# Mutating a minibinder against a BolA-like protein

Target, BolA-like protein: MSVARGVYSARIREKLTQALNPSRLVLIDESHKHAGHREDSGLGETHFRLEIVSSSFEGERLVARHRKVYDILKEELEERVHALSLSTRTPEEAPEEAPEEAPKEAPQKGTE

Starting binder: SVYEEFLRTVEEAKKEIKKAIPPPLTVDVAHAGNIMYIAIFDKNGKVLEYGLVMVTPKMTRKQIMDKVMDLFYSLLERAQ

Co-folded model of the target and the binder:
Amino acid sequence: MSVARGVYSARIREKLTQALNPSRLVLIDESHKHAGHREDSGLGETHFRLEIVSSSFEGERLVARHRKVYDILKEELEERVHALSLSTRTPEEAPEEAPEEAPKEAPQKGTE
Amino acid sequence: SVYEEFLRTVEEAKKEIKKAIPPPLTVDVAHAGNIMYIAIFDKNGKVLEYGLVMVTPKMTRKQIMDKVMDLFYSLLERAQ
């Protein structure tokens, strides 16, 4: 619980890597944007934005991709994670639209 | 029953989301088992954002509404 990126973040990354062999995996803890969660609110890991690029999504409609992610992560969703916002793409769908990391958007100094 | 109230709350949340989605965006909201999922589309029907949230019959109506609407507005904010 004292790990900066959290135990659930590590579990989620490991499970998705194992199951989907993604070419890109972005996992952002957005719990702070969903204030009002008094239990565990200081610990995060309740709301994630998840971007997955994987060829395992080829030929699948959105509902099927959604279900696949749920099936992989159902334990985490039952234990701690309240919600996921998802972007699930194939490599053909993703290369022009997905930044590698969050755009250098944390400019306390206005670097950009 | 508790389960009937749960299903009513799920339907209430769907109605609230459909009322709240601003044109030209559209939304699809579905429920299966202990999951609700929400997809937001642009005017051409292309998906912009989607996500899922766990809801169970053990949760109160307020807990369910709060969780579902929280996900919806988070997705909506990103879609605009």

All structures and binding outcomes here are computed predictions rather than measurements.

## K67R

Lys67, on the binder's second helix, rests against target His82. Is the K67R variant predicted to bind more tightly or more loosely than the starting design?

Prediction: Far more tightly, and it becomes the incumbent, the design that later variants build on and are compared with. Arg67 keeps the contact and adds a hydrogen bond to His82. Its longer reach and extra donors probably explain the gain.

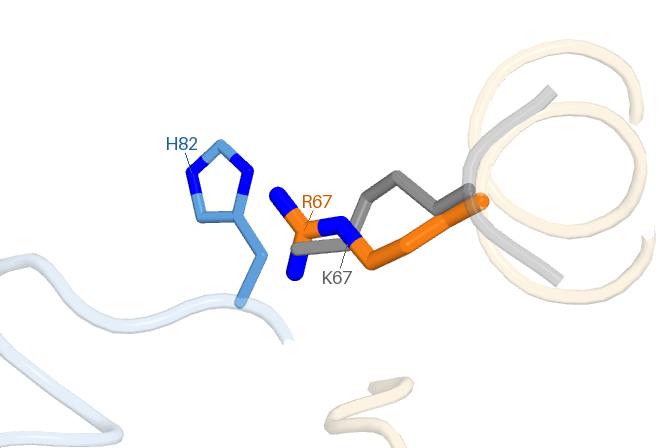
K67R beside target His82, with the old side chain gray, the new one orange and target residues blue. Each close-up shows one of several predicted models, with close polar atoms joined by dashes; the text goes by what most predictions agree on, which may be fewer bonds.

## L75F

On the same helix, Leu75 touches target Ser85. Is L75F bad news for predicted binding?

Prediction: Yes, it is bad news, and Leu75 stays. Phe75 finds no lasting partner. Polar contacts shift elsewhere, while binder Leu52 and Val53 lose target Leu77 and Ala83, respectively, suggesting that the ring disturbs how the binder sits.

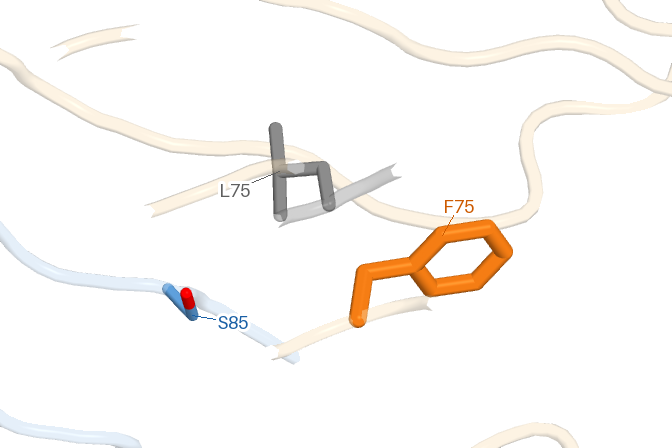
L75F with target Ser85.

## L52F

Leu52, on the binder's third strand, nestles among target Leu77, Leu84 and Leu86, its backbone hydrogen-bonded to Leu84. Does L52F gain or lose predicted affinity?

Prediction: It loses affinity and is set aside. Phe52 keeps those contacts and adds target Tyr70, so contacts alone do not explain the loss. A rigid ring may fit poorly among the leucines.

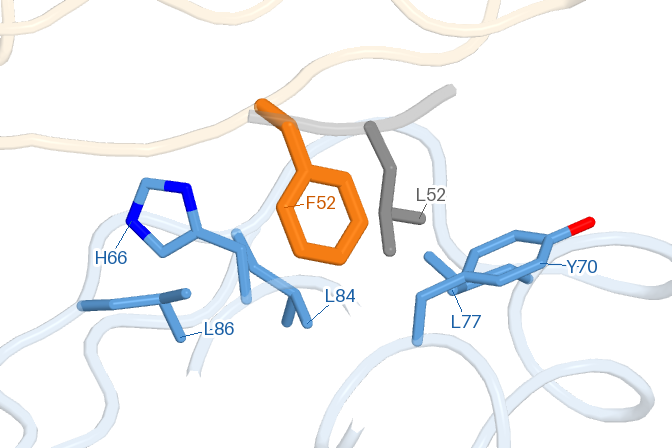
L52F with target Tyr70, Leu77, Leu84 and Leu86.

## Y37L+G51H

The binder's second-strand Tyr37 leans on target His66, while its third-strand Gly51 grazes target His66 and Leu84 through Leu86. Is Y37L+G51H positive, negative or null for modelled affinity?

Prediction: Strongly negative, most likely, and neither mutation is kept. The variant cannot be reliably placed on the target. Histidine may crowd the space glycine leaves open, but its effect cannot be separated from losing tyrosine.

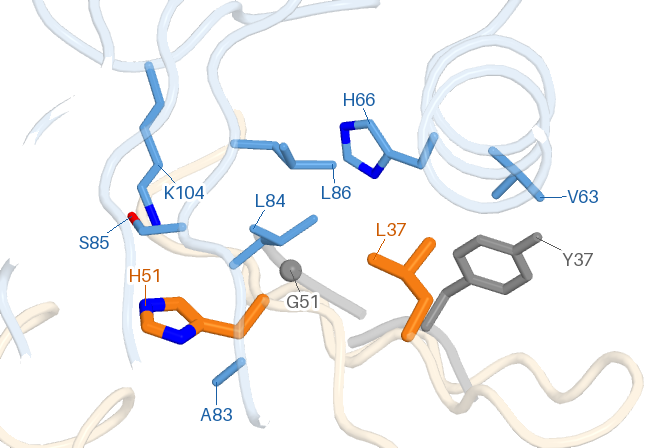
Y37L+G51H with target His66, Leu84, Ser85 and Leu86.

## L52D

Binder Leu52 lies against target Leu77, Leu84 and Leu86. Is L52D expected to make a better binder?

Prediction: No, a far worse one, so leucine remains. No dependable bound arrangement emerges. A likely reason is the cost of burying a charged carboxylate among hydrophobic side chains.

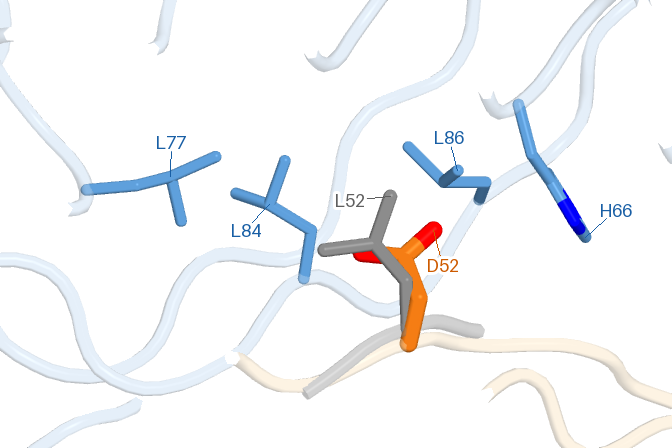
L52D overlaid on the incumbent's pose, with target Leu77, Leu84 and Leu86.

## Y50A

Tyr50, on the binder's third strand, touches target Leu62, His66, Leu86 and Ser87, hydrogen-bonds to Thr88, and pairs backbones with Leu86. Would Y50A be a stronger or weaker predicted binder?

Prediction: Much stronger, it seems, and Y50A joins K67R in the incumbent. Ala50 keeps only the backbone bond, and binder Asp70 loses its hydrogen bond to target His47. These losses do not explain the gain; perhaps a smaller side chain lets the strands pair with less strain.

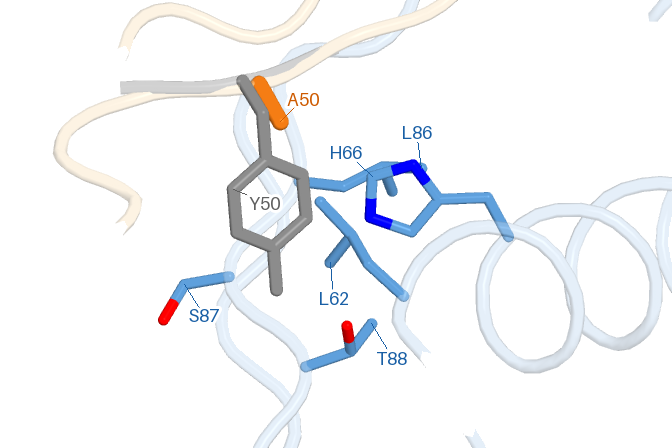
Y50A with target Leu62, His66, Leu86, Ser87 and Thr88.

## Y37M+L52A

Binder Tyr37 meets target His66, and binder Leu52 meets the target's leucine cluster. Is Y37M+L52A predicted to bind more tightly or more loosely than the incumbent?

Prediction: Far more loosely, and both mutations are dropped. Met37 and Ala52 each touch target Tyr70 instead, though the backbone bond to target Leu84 survives. Alanine is probably too short to reach the leucines, but either mutation could contribute.

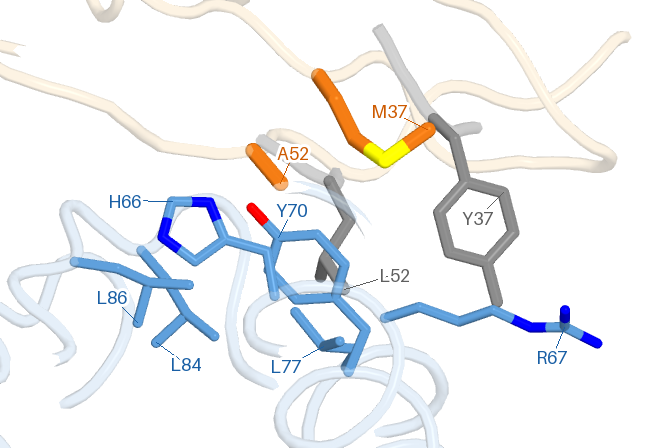
Y37M+L52A with target His66, Tyr70, Leu77, Leu84 and Leu86.

## M54D

Met54, on the binder's third strand, lies against target Leu77 and Glu78 and pairs backbones with His82. Is M54D bad news for computed binding?

Prediction: Yes, it is, and methionine stays. Asp54 holds only the backbone bond. Losing hydrophobic contact and bringing a negative charge toward target Glu78 may both hurt.

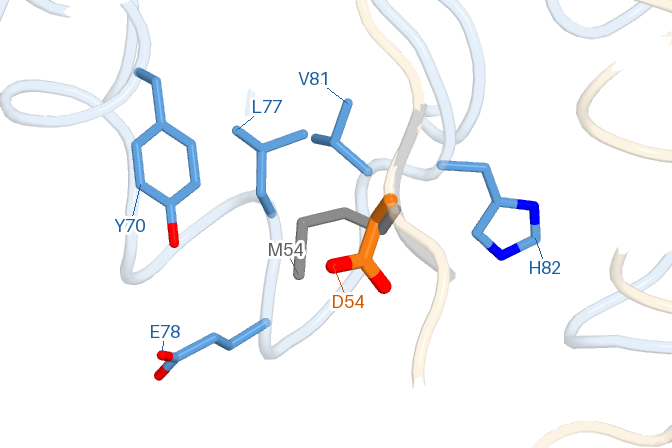
M54D with target Leu77, Glu78 and His82.

## A30L

Ala30, on the binder's first strand, has no consistent target partner. Does A30L gain or lose predicted affinity?

Prediction: Neither; affinity is roughly conserved, and the incumbent stands. Leu30 reaches target Val63, and binder Tyr37 picks up target Arg67, but this extra contact apparently adds little.

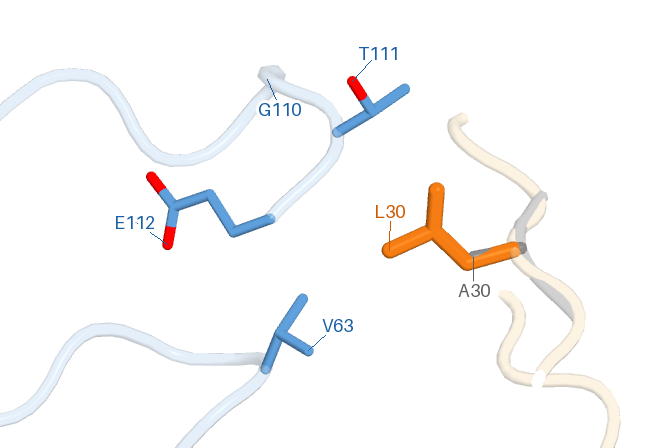
A30L with target Val63, the old binder overlaid on the new pose.

## A32E

Ala32, on the same binder strand, also lacks a regular target contact. Is A32E positive, negative or null for modelled affinity?

Prediction: Null, most likely, so alanine remains. Glu32 forms a salt bridge with target Arg67. The cost of drawing both charges away from water may cancel their attraction.

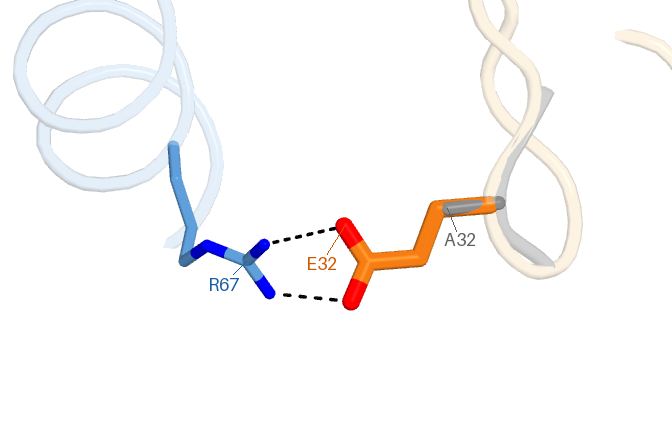
A32E with target Arg67.

## S74D

Ser74, on the binder's second helix, just brushes target His34. Is S74D expected to make a better binder?

Prediction: No, it is about the same and is not kept. Asp74 forms a salt bridge with target Lys33 but approaches target Glu30, while binder Arg78 sits near Lys33. Attraction and like-charge repulsion plausibly offset each other.

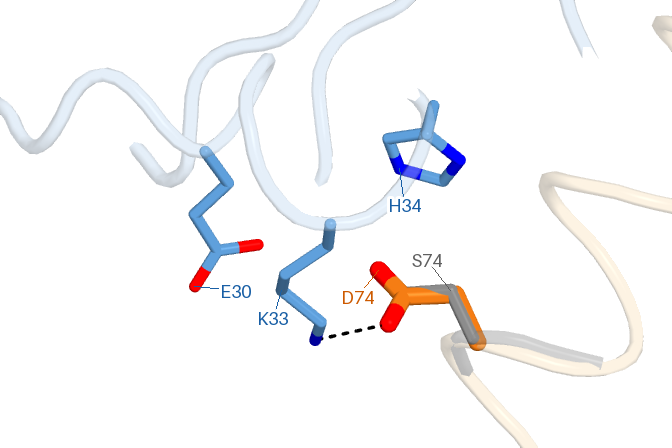
S74D with target Glu30, Lys33 and His34.

## L52I

Binder Leu52 contacts target Leu77, Leu84 and Leu86. Would L52I be a stronger or weaker predicted binder?

Prediction: Neither; it seems equivalent, and leucine stays. Ile52 trades target Leu77 for Tyr70 while keeping the other leucines and the backbone bond. An aliphatic side chain of the same size apparently serves equally well.

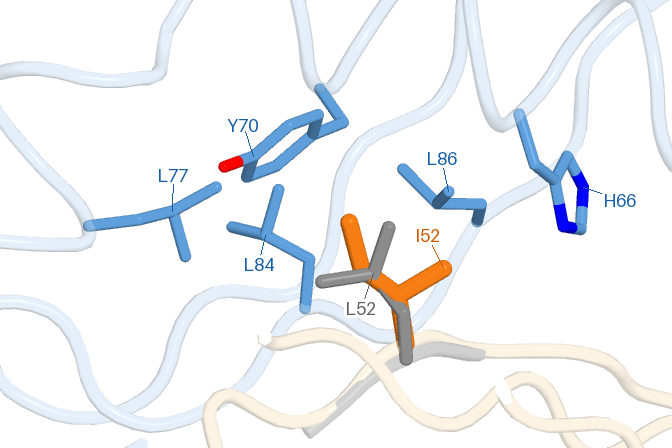
L52I with target Tyr70, Leu77, Leu84 and Leu86.

## V53W

Val53, on the binder's third strand, sits against target Ala83. Is V53W predicted to bind more tightly or more loosely than the incumbent?

Prediction: Far more loosely, so valine remains. Trp53 still touches Ala83, and binder Leu71 now does too, leaving the drop unexplained by contacts. The bulky indole may strain the fit between the paired strands.

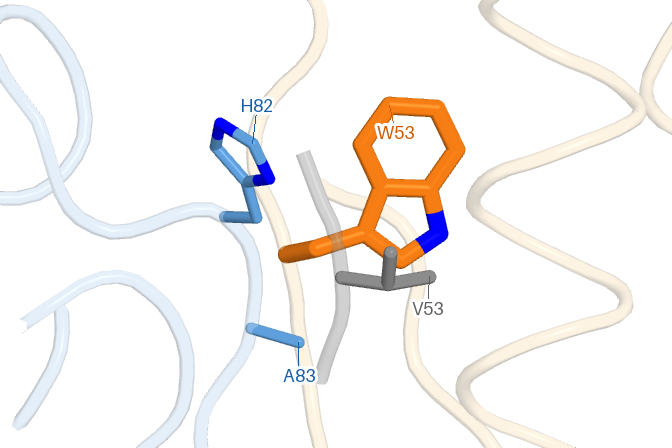
V53W with target His82 and Ala83.

## L52Y+Q63H

Binder Leu52 occupies the target's leucine cluster, while Gln63, on the binder's second helix, skims target Glu39. Is L52Y+Q63H bad news for computed binding?

Prediction: Yes, and neither mutation is kept. Tyr52 touches target His66, Tyr70 and Leu86 and hydrogen-bonds to the His66 backbone, but no longer packs against Leu77 or Leu84. His63 settles against target Glu39. A poor aromatic fit would echo L52F, although this pair does not isolate it.

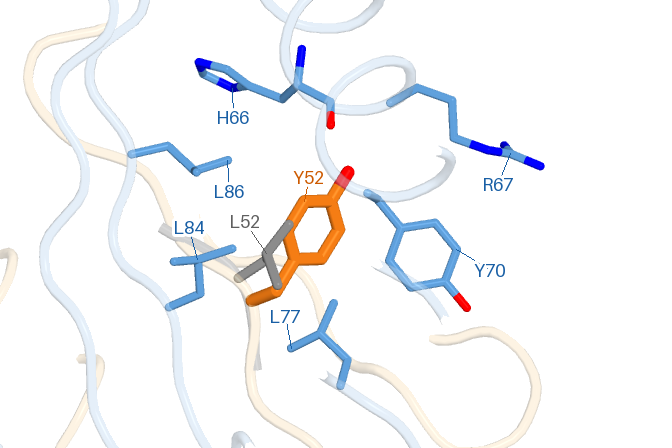
L52Y with target His66, Tyr70, Leu77, Leu84 and Leu86.

## I35V+L71F

The binder's second-strand Ile35 touches target Tyr70, while its second-helix Leu71 scarcely reaches target Ala83 and Leu84. Does I35V+L71F gain or lose predicted affinity?

Prediction: It gains affinity, and both mutations enter the incumbent. Val35 still meets Tyr70, and Phe71 covers target Ala83, Leu84 and Ser85. Binder Leu52 and Met54 also reach Tyr70, though Met54 leaves target Glu78, and binder Tyr37 adds target Arg67. The ring may fill a gap while valine makes room around Tyr70, but neither can be credited alone.

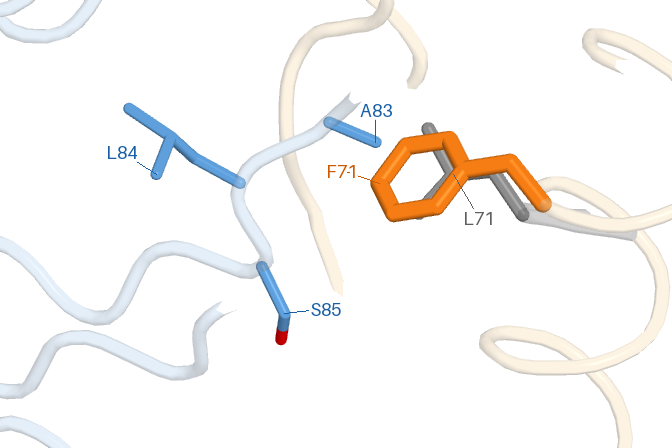
L71F with target Ala83, Leu84 and Ser85.

## Y37W

Binder Tyr37 now lies along target helix residues Val63, His66 and Arg67. Is Y37W positive, negative or null for modelled affinity?

Prediction: Null, most likely, and tyrosine stays. Trp37 touches target His66 and Tyr70, while binder Leu52 loses target Leu86. The larger ring seems to redistribute the packing without improving it.

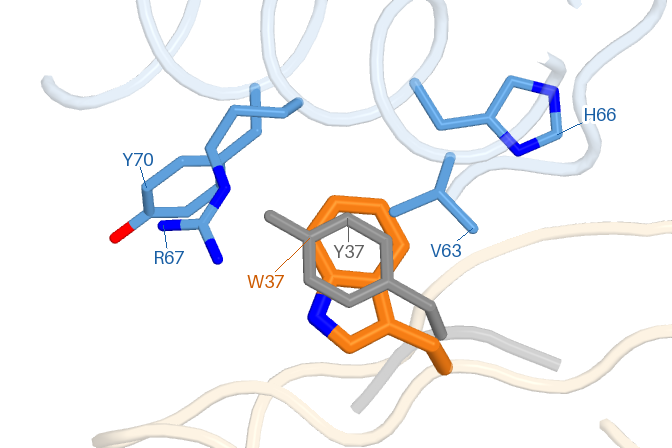
Y37W with target Val63, His66, Arg67 and Tyr70.

## D70T

Asp70, on the binder's second helix, touches and hydrogen-bonds to target His34 and His37. Is D70T expected to make a better binder?

Prediction: No, it is much the same, and aspartate remains. Thr70 merely rests against His34. The lost hydrogen bonds apparently contribute little, perhaps because water can replace them.

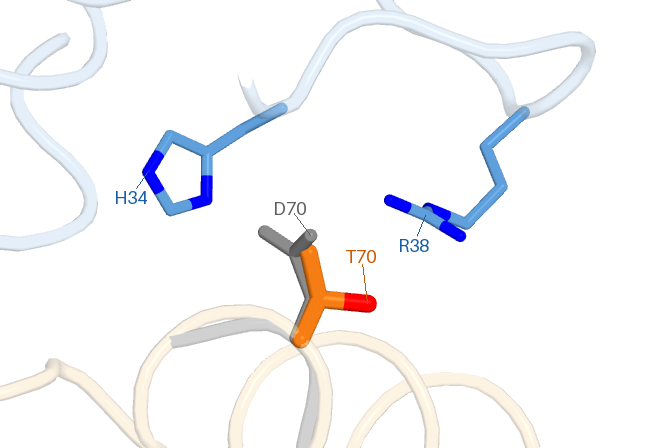
D70T with target His34 and Arg38, the old binder overlaid on the new pose.

## R78W

Arg78, on the same binder helix, presses against target Arg49 and lies near Lys33, both also positive. Would R78W be a stronger or weaker predicted binder?

Prediction: Neither; it seems equivalent, and the incumbent stands. Trp78 touches target Arg49 and Ala106, and binder Glu49 gains a salt bridge to Arg49. These seemingly helpful changes bring no clear benefit, possibly because solvent already screens the charges.

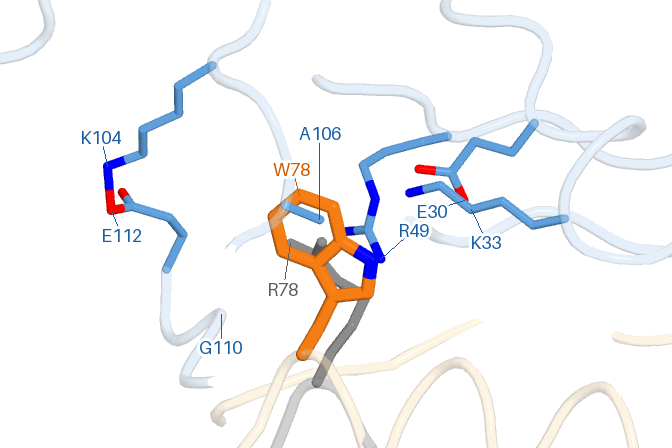
R78W with target Lys33, Arg49 and Ala106.

## What this target wants from a binder

The best design overall carries I35V+Y50A+K67R+L71F and is predicted to bind far better than the start, with a confidently modelled interface.

Final binder: SVYEEFLRTVEEAKKEIKKAIPPPLTVDVAHAGNVMYIAIFDKNGKVLEAGLVMVTPKMTRKQIMDRVMDFFYSLLERAQ

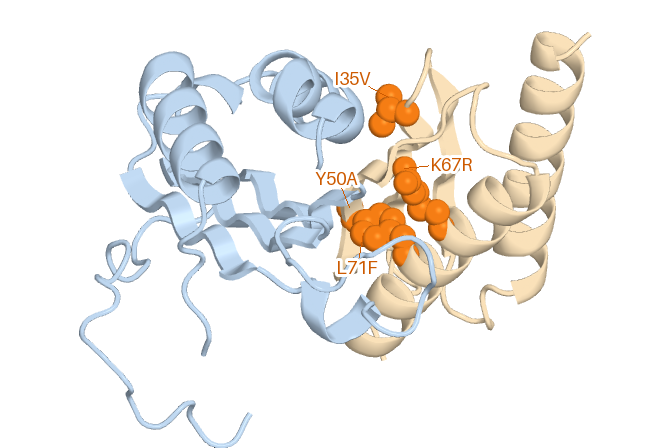
The final complex, with the target pale blue, the binder pale orange and the I35V+Y50A+K67R+L71F side chains as orange spheres.

The predictions favor a binder strand whose positions 50, 52 and 54 pair backbones with target Leu86, Leu84 and His82. Along it, they prefer small alanine over tyrosine at 50, leucine or isoleucine at 52, compact valine at 53 and hydrophobic methionine at 54. Glycine is the cautious choice at 51, though it is only changed as part of a pair.

Around that strand, they favor binder Arg67 hydrogen-bonding to target His82; in the final model it also forms a salt bridge with target Glu39. Binder Val35 and Phe71 are favored together, along with leucine at 75 and either tyrosine or tryptophan at 37, against target His66.

They disfavor aspartate at binder positions 52 and 54 and aromatic bulk at 52, 53 and 75. New salt bridges from binder positions 32 and 74 leave predicted affinity about level, so the fit along the paired strands appears to matter more than adding contacts around them.